The target is pyridoxamine 5'-phosphate oxidase from Chitinophaga.

Target sequence: MIGKLSDQQMQAILQQNMMGRIGCGNQPRILVVPVCYAYNGKAIIAHSAEGMKINMMRSHPQVCFEVDVITSLTHWESVIVWGQYQEIVDEKEKFYSMKFLMSRLLQYTESAKEHHAAAVAAADDYGHFNSNIRPVVYRIAIEEMTGRFEYGD

Starting minibinder sequence: MSEEFGFTAEQIKIAARALQEALRILLQIKRDPRSEVSKEEIDELIDSIKGMMAFFDELAKELDQ

A model of the two together, with the target as the first chain:
């Protein structure tokens, strides 16, 4: 059976996943890239290094965002979000947006941690990453959601 | 079946990179003397990120086998 997802089904899919894809266009190109995200009921929250994706969204803030659950070629769900890129520049808002995003990722890792009992090492070396890269925190302010599914046997 | 589509090696790399970027954002906020955000709150979140990074590093090792 192929059909449309309900609002509640679309919201559940956005809540229960941590990765999606942003589609953004800056004529003549369209870019589609994966991102880690969290859904707060009104927006998609994410961050990125500066680069082509961020420049495209700054120039053309009308974007789409897609999340799917694909079990097989005949069993899948897909949600498309249409909205506006909004960069978060206030330091306090950045922090609480990052805290929200990280709390969702933490929930995801907590459910998986029982499989990995290894002690967590200190991450003092994580500052090794190239300091030229300037991070950006942003949201996609949701204007419309559509969802489709196939439930084949 | 969902594990085959949920956590690929590429998804683990994307998550690890996102955590590194988040750490840098928080360190920038912490360095700002005019920030209204508590340094204690920032440090708590940094510690959570370090734990998640170590978890994804271990998961990446298992998938590379």
């Amino acid at each position: 059976m192929i059909g449309k997802l309900s609002d509640q089904q679309m919201q559940a899919i956005l809540q229960q996943n941590m990765m999606g894809r942003i589609g953004c266009g800056n004529q003549p190109r369209i870019l589609v890239v994966p991102v880690c995200y969290a859904y707060n009921g009104k927006a998609i929250i994410a961050h990125s290094a500066e680069g082509m994706k961020i420049n495209m969204m700054r120039s053309h803030p009308q974007v789409c965002f897609e999340v799917d659950v694909i079990t097989s070629l005949t069993h899948w769900e897909s949600v498309i979000v249409w909205g506006q890129y909004q960069e978060i520049v206030d330091e306090k808002e950045k922090f609480y947006s990052m805290k929200f995003l990280m709390s969702r990722l933490l929930q995801y890792t907590e459910s998986a941690k029982e499989h990995h009992a290894a002690a967590v090492a200190a991450a003092d070396d994580y500052g090794h990453f190239n300091s030229n890269i300037r991070p950006v925190v942003y949201r996609i302010a949701i204007e419309e959601m559509t969802g489709r599914f196939e439930y084949g046997d | 079946m969902s594990e085959e589509f949920g956590f690929t090696a590429e998804q683990i790399k994307i998550a690890a990179r996102a955590l590194q970027e988040a750490l840098r954002i928080l360190l920038q906020i912490k360095r700002d003397p005019r920030s209204e955000v508590s340094k204690e709150e920032i440090d708590e979140l940094i510690d959570s990120i370090k734990g998640m990074m170590a978890f994804f590093d271990e998961l990446a090792k298992e998938l590379d086998q």

The structures and binding effects described here are a structure prediction model's presumably reasonable guesses, and none has been measured.

## Mutant 1

What does Leu23Tyr, an aromatic substitution in the binder's first helix, do to binding?

Result: Predicted affinity is about the same, and the starting sequence remains the working design. Leucine rests against target Tyr126, whereas tyrosine only grazes it, and binder Phe56 loses contact with target Met18. The added ring does not appear to find a useful aromatic pairing.

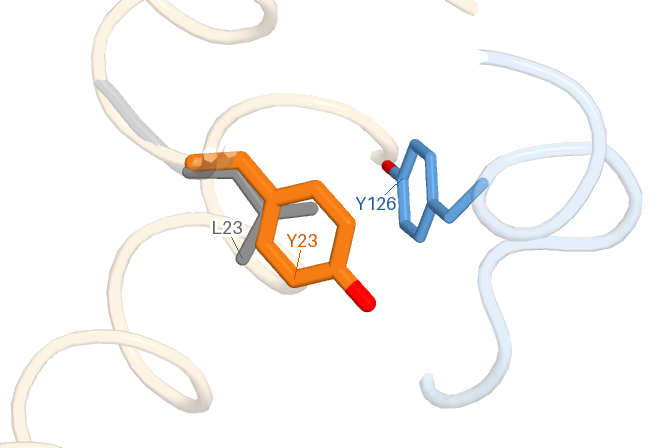
Leu23Tyr beside target Tyr126, with the old side chain in gray, the new one in orange and the target residue in blue. Dashes in these pictures mark polar contacts in a single prediction; the discussion ignores those that don't recur across predictions.

## Mutant 2

How does the design respond when Arg24Gln removes a positive charge from the first helix?

Result: The mutation is predicted to boost binding and enters the working design. Both side chains lie against target Phe129, but binder Leu19 and Phe56 now reach target Leu105. The benefit may therefore come from a better fit elsewhere along the interface.

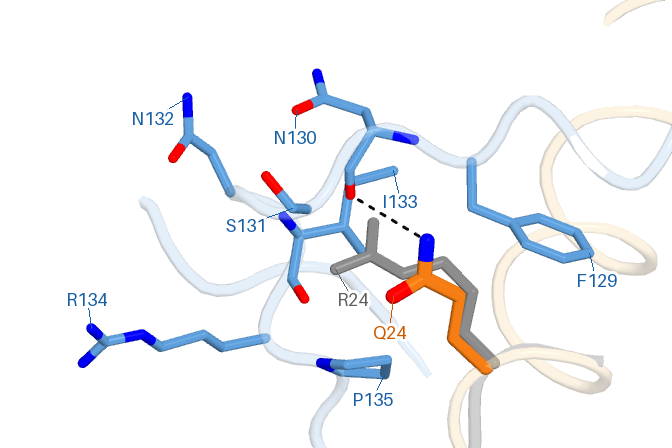
Arg24Gln with the target stretch from Phe129 to Pro135.

## Mutant 3

What follows from Ala22Leu/Asp32Asn, which enlarges a first-helix side chain and neutralizes one in the loop after it?

Result: Predicted affinity is much lower, so neither mutation is kept. Ala22 touches target Met102, while leucine also meets His47, Met98 and Leu101. Asn32 replaces a like-charge encounter with target Glu91 with a hydrogen bond, and binder Phe56 loses target Leu105. Most of this looks favorable, so the contacts do not readily explain the drop. Leucine may crowd a tight space, but neither mutation is tested alone.

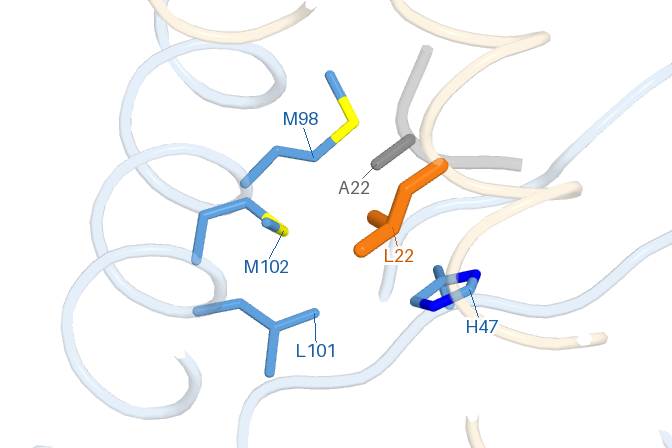
Ala22Leu among target His47, Met98, Leu101 and Met102.

## Mutant 4

Phe5Asn/Ala18Ser puts polar groups in the binder's opening loop and first helix. Which way does binding move?

Result: The predicted effect is positive, and both mutations are carried forward. Ser18 keeps alanine's contact with target Cys36 and its backbone hydrogen bond to target His47, and adds a side-chain hydrogen bond to that histidine. Phe5 lies against target Ser111, Ala112 and His115, whereas Asn5 only brushes His115. Elsewhere, binder Gln24 gains a hydrogen bond to the backbone of target His128, while binder Glu21 loses its bond to the backbone of target Ala49. The small serine hydroxyl is a plausible contributor, though its share cannot be separated.

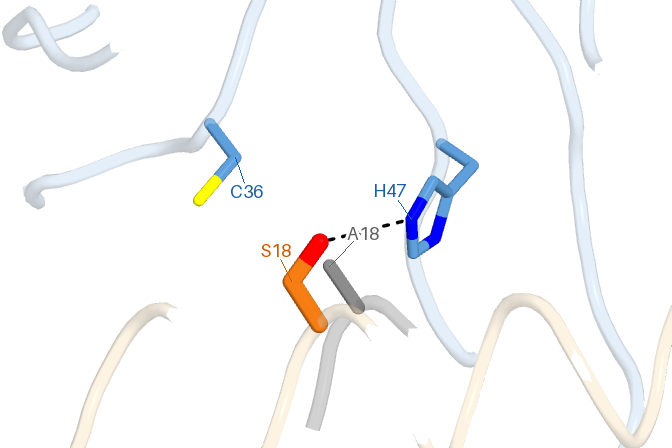
Ala18Ser next to target Cys36 and His47.

## Mutant 5

Does it matter if Ile29Thr places a smaller, more polar residue late in the first helix?

Result: This is predicted to diminish binding, and Ile29 stays. Isoleucine sits against target Phe95, while threonine gives up that contact and merely skims Glu91. Binder Glu21 and Asp32 also lose their packing with target His47 and Glu91, respectively. The aromatic ring probably needs a larger nonpolar partner than threonine.

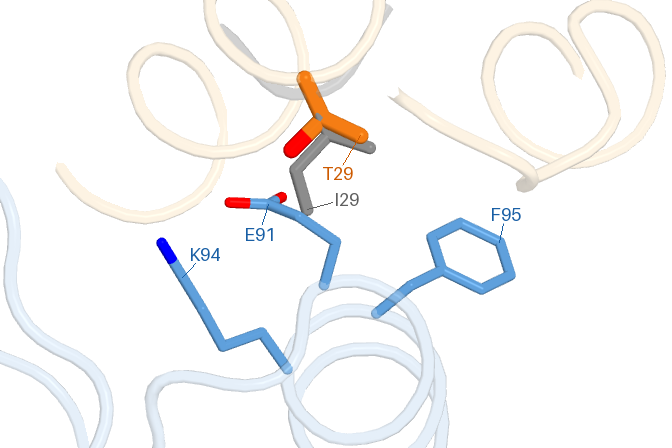
Ile29Thr with target Glu91, Lys94 and Phe95.

## Mutant 6

What happens when Arg31Gln trades a charge for an amide at the end of the first helix?

Result: The predicted effect is neutral, and the working design keeps Arg31. Either side chain leans on target Phe129, which suggests that this contact does not depend on a positive charge.

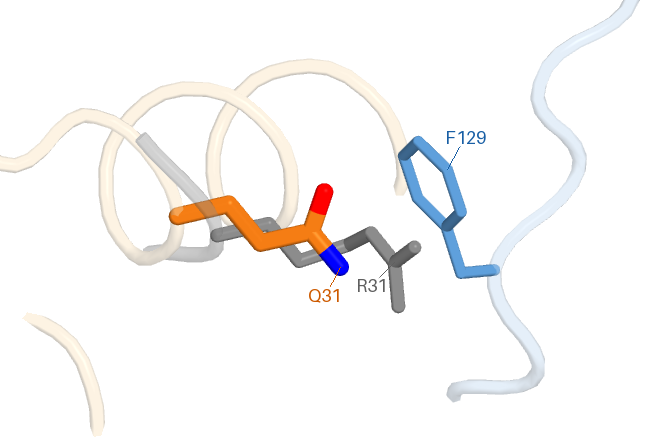
Arg31Gln beside target Phe129.

## Mutant 7

How does Glu4Val, which swaps an acid for a nonpolar residue in the opening loop, affect binding?

Result: Predicted affinity is higher, and Val4 joins the working design. Neither residue makes a lasting contact with the target, so the contacts do not explain the gain. An indirect effect on loop shape or overall charge is possible.

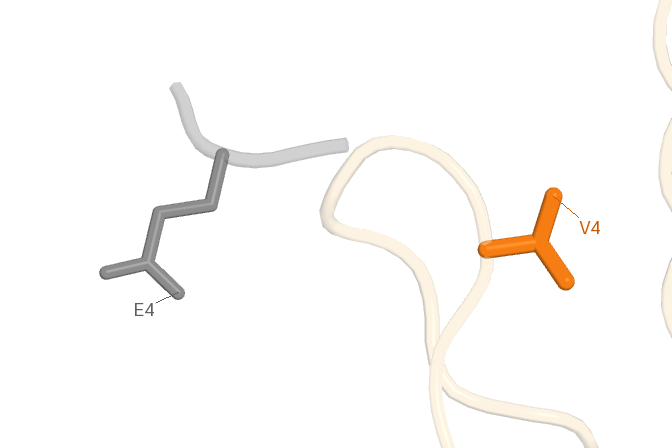
Glu4Val with the old binder laid onto the new pose and no target residue near enough to draw.

## Mutant 8

Glu41Asp shortens an acidic side chain in the second helix. What is the consequence?

Result: Predicted binding is essentially unchanged, and the mutant is not adopted. Glutamate touches target Phe95, hydrogen-bonds to Tyr96 and forms a salt bridge with Lys99, while aspartate retains only the Phe95 contact. The lost polar interactions seem to contribute little, perhaps because water competes for them.

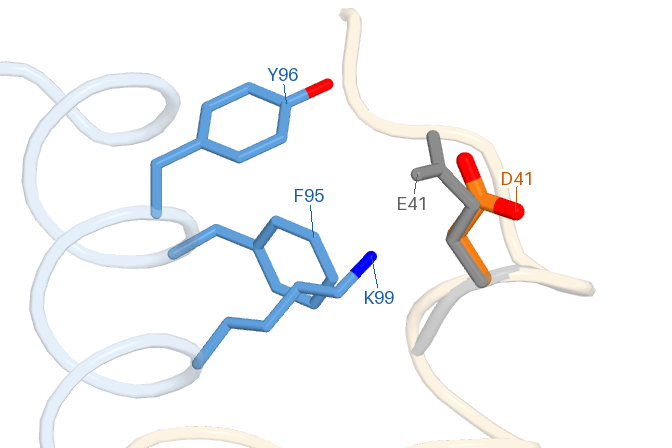
Glu41Asp with target Phe95, Tyr96 and Lys99.

## Mutant 9

What comes of Leu23Phe/Lys50Val, with a ring in the first helix and a short nonpolar residue in the second?

Result: Predicted affinity holds about level, so the working design stays as it is. Phe23 keeps leucine's contact with target Tyr126 and adds Ala123. Where Lys50 touches target Ala123, valine also meets Ala121, Ala122 and Tyr126, and binder Ala54 gains a backbone hydrogen bond to that tyrosine. Covering more of this patch brings no evident benefit.

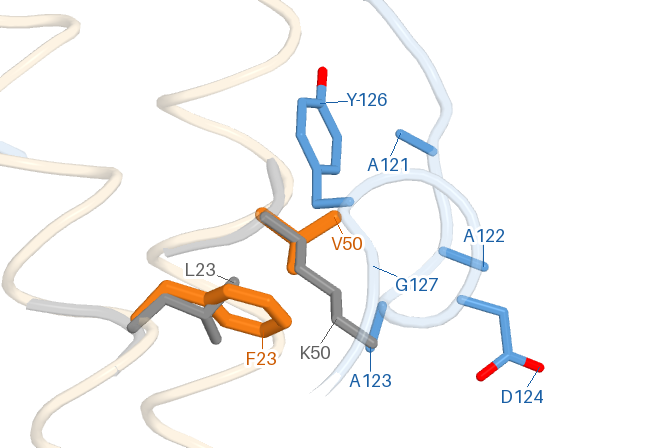
Leu23Phe/Lys50Val near target Ala121 to Asp124, Tyr126 and Gly127.

## Mutant 10

How does the longer, more flexible side chain of Val37Met fare in the loop between the helices?

Result: The predicted effect is negative, and Val37 is retained. Methionine keeps valine's contacts with target Lys92 and Phe95 and extends to Glu91. However, binder Ile29 trades target Lys94 for Glu91, and binder Phe7 and Glu21 lose their packing with target Tyr108 and His47. The extra length may nudge the binder into a poorer overall fit.

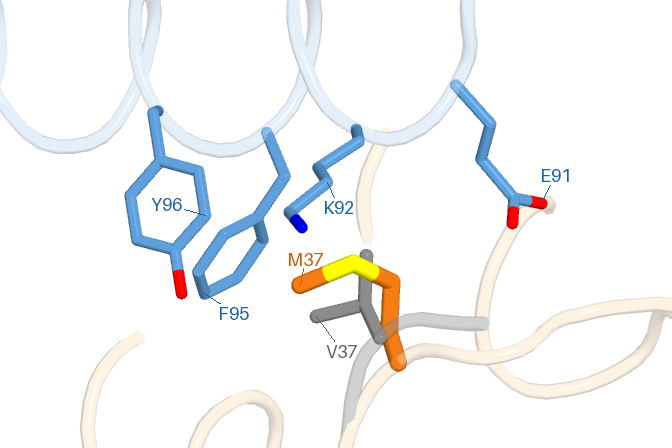
Val37Met with target Glu91, Lys92, Phe95 and Tyr96.

## Mutant 11

What does Gln11Trp do by bringing a bulky ring to the early part of the first helix?

Result: It is predicted to diminish binding and is dropped. Glutamine contacts target Met19, and tryptophan spreads onto Leu105 and Tyr108 as well, but binder Phe7 loses target Met18. The indole may gain its contacts at that neighbor's expense.

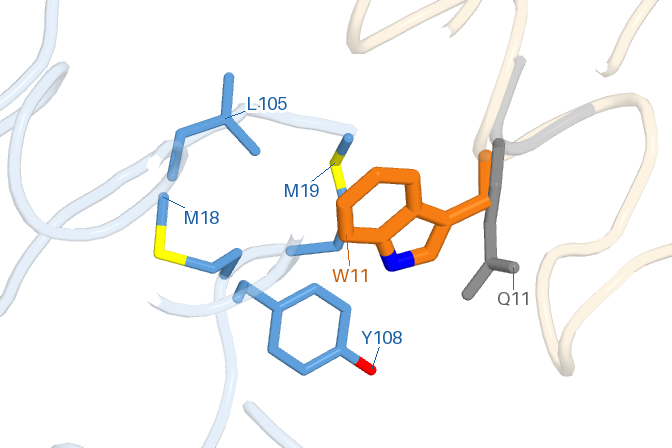
Gln11Trp among target Met18, Met19, Leu105 and Tyr108.

## Mutant 12

Phe7Tyr/Ile14Val/Gln24Ile/Leu27Val alters the opening loop and sites along the first helix. What is the combined effect?

Result: Predicted affinity is far lower, and the set is discarded. Phe7 contacts target Met18, Tyr108 and Ala112, whereas tyrosine lies against Met18 and Met19 and hydrogen-bonds to Asn17 and the Met18 backbone. Val14 keeps target Met19 but loses Pro34. Ile24 still meets target Phe129 but cannot make glutamine's hydrogen bonds to the His128 and Asn130 backbone. Binder Val27 and Arg31 both lose target Phe129. A looser hold on that target loop is a plausible cause, though no single mutation can be blamed.

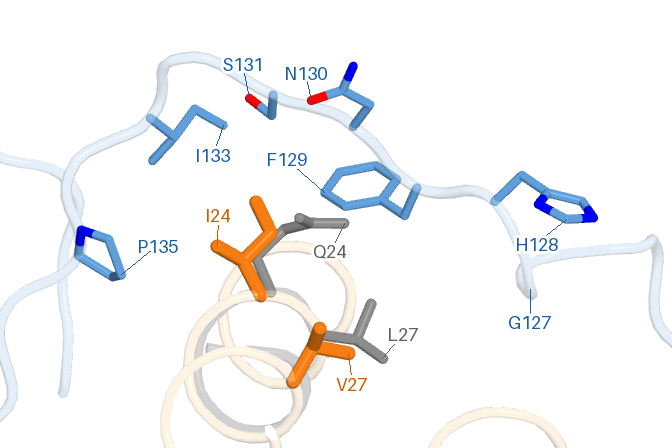
Gln24Ile/Leu27Val with target Gly127 to Ser131, Ile133 and Pro135.

## Mutant 13

What changes when Leu19Tyr sets an aromatic side chain in the middle of the first helix?

Result: The predicted effect is strongly negative, so Leu19 stays. Tyrosine keeps leucine's contact with target Leu105 and adds Met102, but binder Met52 loses those very residues. The ring appears to displace the second helix's methionine from a hydrophobic patch it already covers.

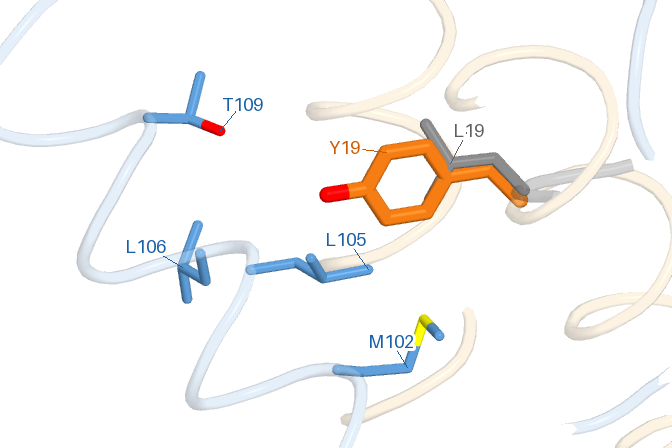
Leu19Tyr with target Met102, Leu105, Leu106 and Thr109.

## Mutant 14

How does binding respond to Asn5Arg/Ile14Val/Ala15Lys/Ile42Val, which adds positive charges and trims an isoleucine in each helix?

Result: Predicted affinity is lower, and none of these mutations is kept. Arg5 loses asparagine's hydrogen bond to the backbone of target Ala112 and only grazes Ser111. Val14 lets go of target Met19 and Pro34. Lys15, like alanine, hardly reaches target Met19 and Cys36, and Val42 preserves the contact with target Phe95. Binder Phe7 and Gln11 also lose contacts, suggesting that the mutations together loosen this end of the interface.

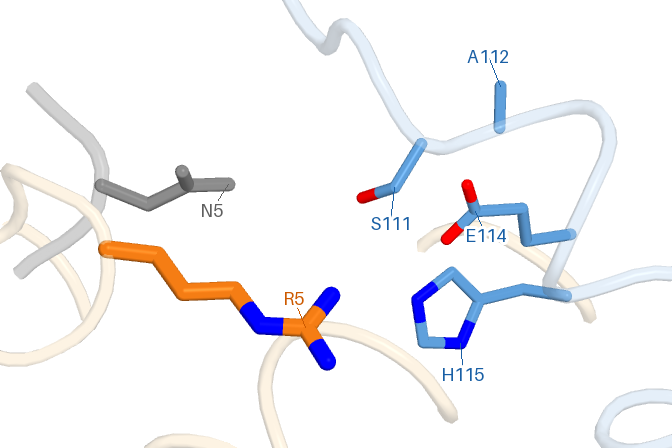
Asn5Arg near target Ser111, Ala112, Glu114 and His115.

## Mutant 15

Does a larger hydrophobic residue in the second helix, Ile49Phe, make a difference?

Result: Little change in binding is predicted, and the working design keeps Ile49. Phenylalanine adds target Met98 to isoleucine's contact with Met102. Among other shifts, binder Ala22 moves from target Met102 to His47, and binder Leu19 loses target Leu105. Gains and losses may roughly cancel.

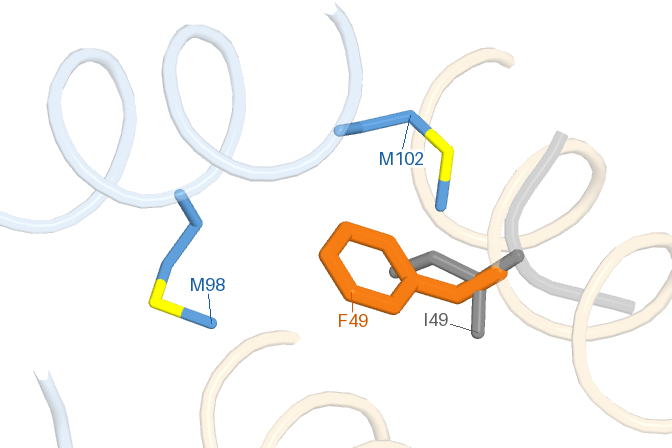
Ile49Phe beside target Met98 and Met102.

## Mutant 16

What is the effect of Ala15Thr/Gln28Asn/Glu41Asp/Phe55Ile, spread over both helices?

Result: The combination is predicted to boost binding, and all four mutations enter the working design. Ala15 only skims target Met19 and Cys36, while threonine settles against Met18 and Leu105. Ile55 exchanges phenylalanine's contact with target Thr109 for Ala112, Lys113 and Val120. Asn28 has less contact with target Phe129 than glutamine does, and Asp41 again gives up the polar links to target Tyr96 and Lys99. Binder Glu10 also gains a salt bridge with target Arg21. Since Glu41Asp alone is neutral, the new packing at positions 15 and 55 is a reasonable explanation, but neither is isolated.

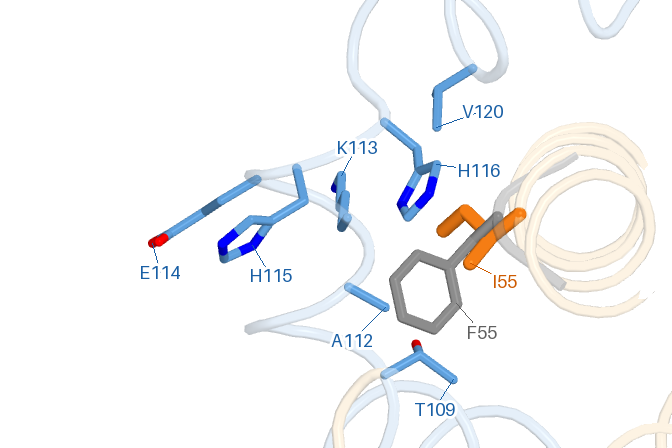
Phe55Ile with target Thr109, Ala112 to His116 and Val120.

## The final design and what the target favors

The best design carries Glu4Val/Phe5Asn/Ala15Thr/Ala18Ser/Arg24Gln/Gln28Asn/Glu41Asp/Phe55Ile. Its predicted affinity is much higher than that of the starting design, and its interface is modelled with confidence.

Final sequence: MSEVNGFTAEQIKITARSLQEALQILLNIKRDPRSEVSKEDIDELIDSIKGMMAIFDELAKELDQ

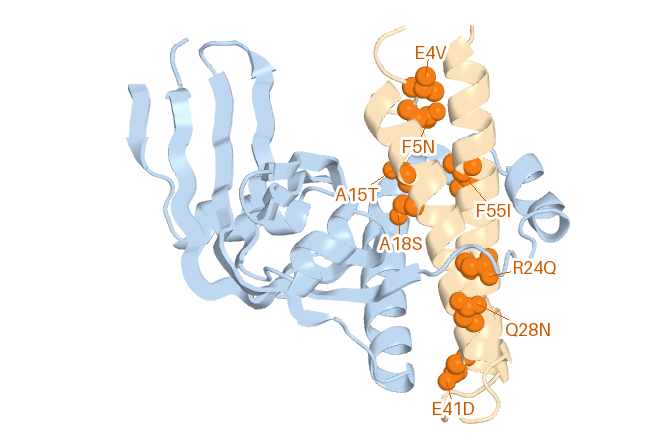
The whole final complex, with the target in pale blue, the binder in pale orange and the side chains that differ from the start as orange spheres.

The predictions favor a largely aliphatic surface against the target helix bearing Phe95, Met98, Met102 and Leu105. Binder Leu26, Ile29, Val37, Ile42 and Leu45 surround target Phe95, while binder Leu19, Ala22, Ile25, Ile49 and Met52 cover the rest. Near target Met18 and Met19, the favored design has aromatic Phe7, slender Gln11, and branched Ile14 and Thr15, while its Ile55 reaches target Ala112 and Val120.

Neutral polar side chains appear to suit sites with a hydrogen-bond partner: binder Ser18 beside target His47, and binder Gln24 along the target backbone around Phe129. By contrast, the charge at binder position 31 and the salt bridge from position 41 seem dispensable.

The predictions argue against bulky rings at binder positions 11 and 19, a longer side chain at 37 and a small polar one at 29. Enlarging Ala22 or shortening Ile14 is also suspect, though only on evidence from combined mutations. Against this target, added contacts tend to bring no predicted gain when they come from a larger side chain that unsettles the packing of its neighbors.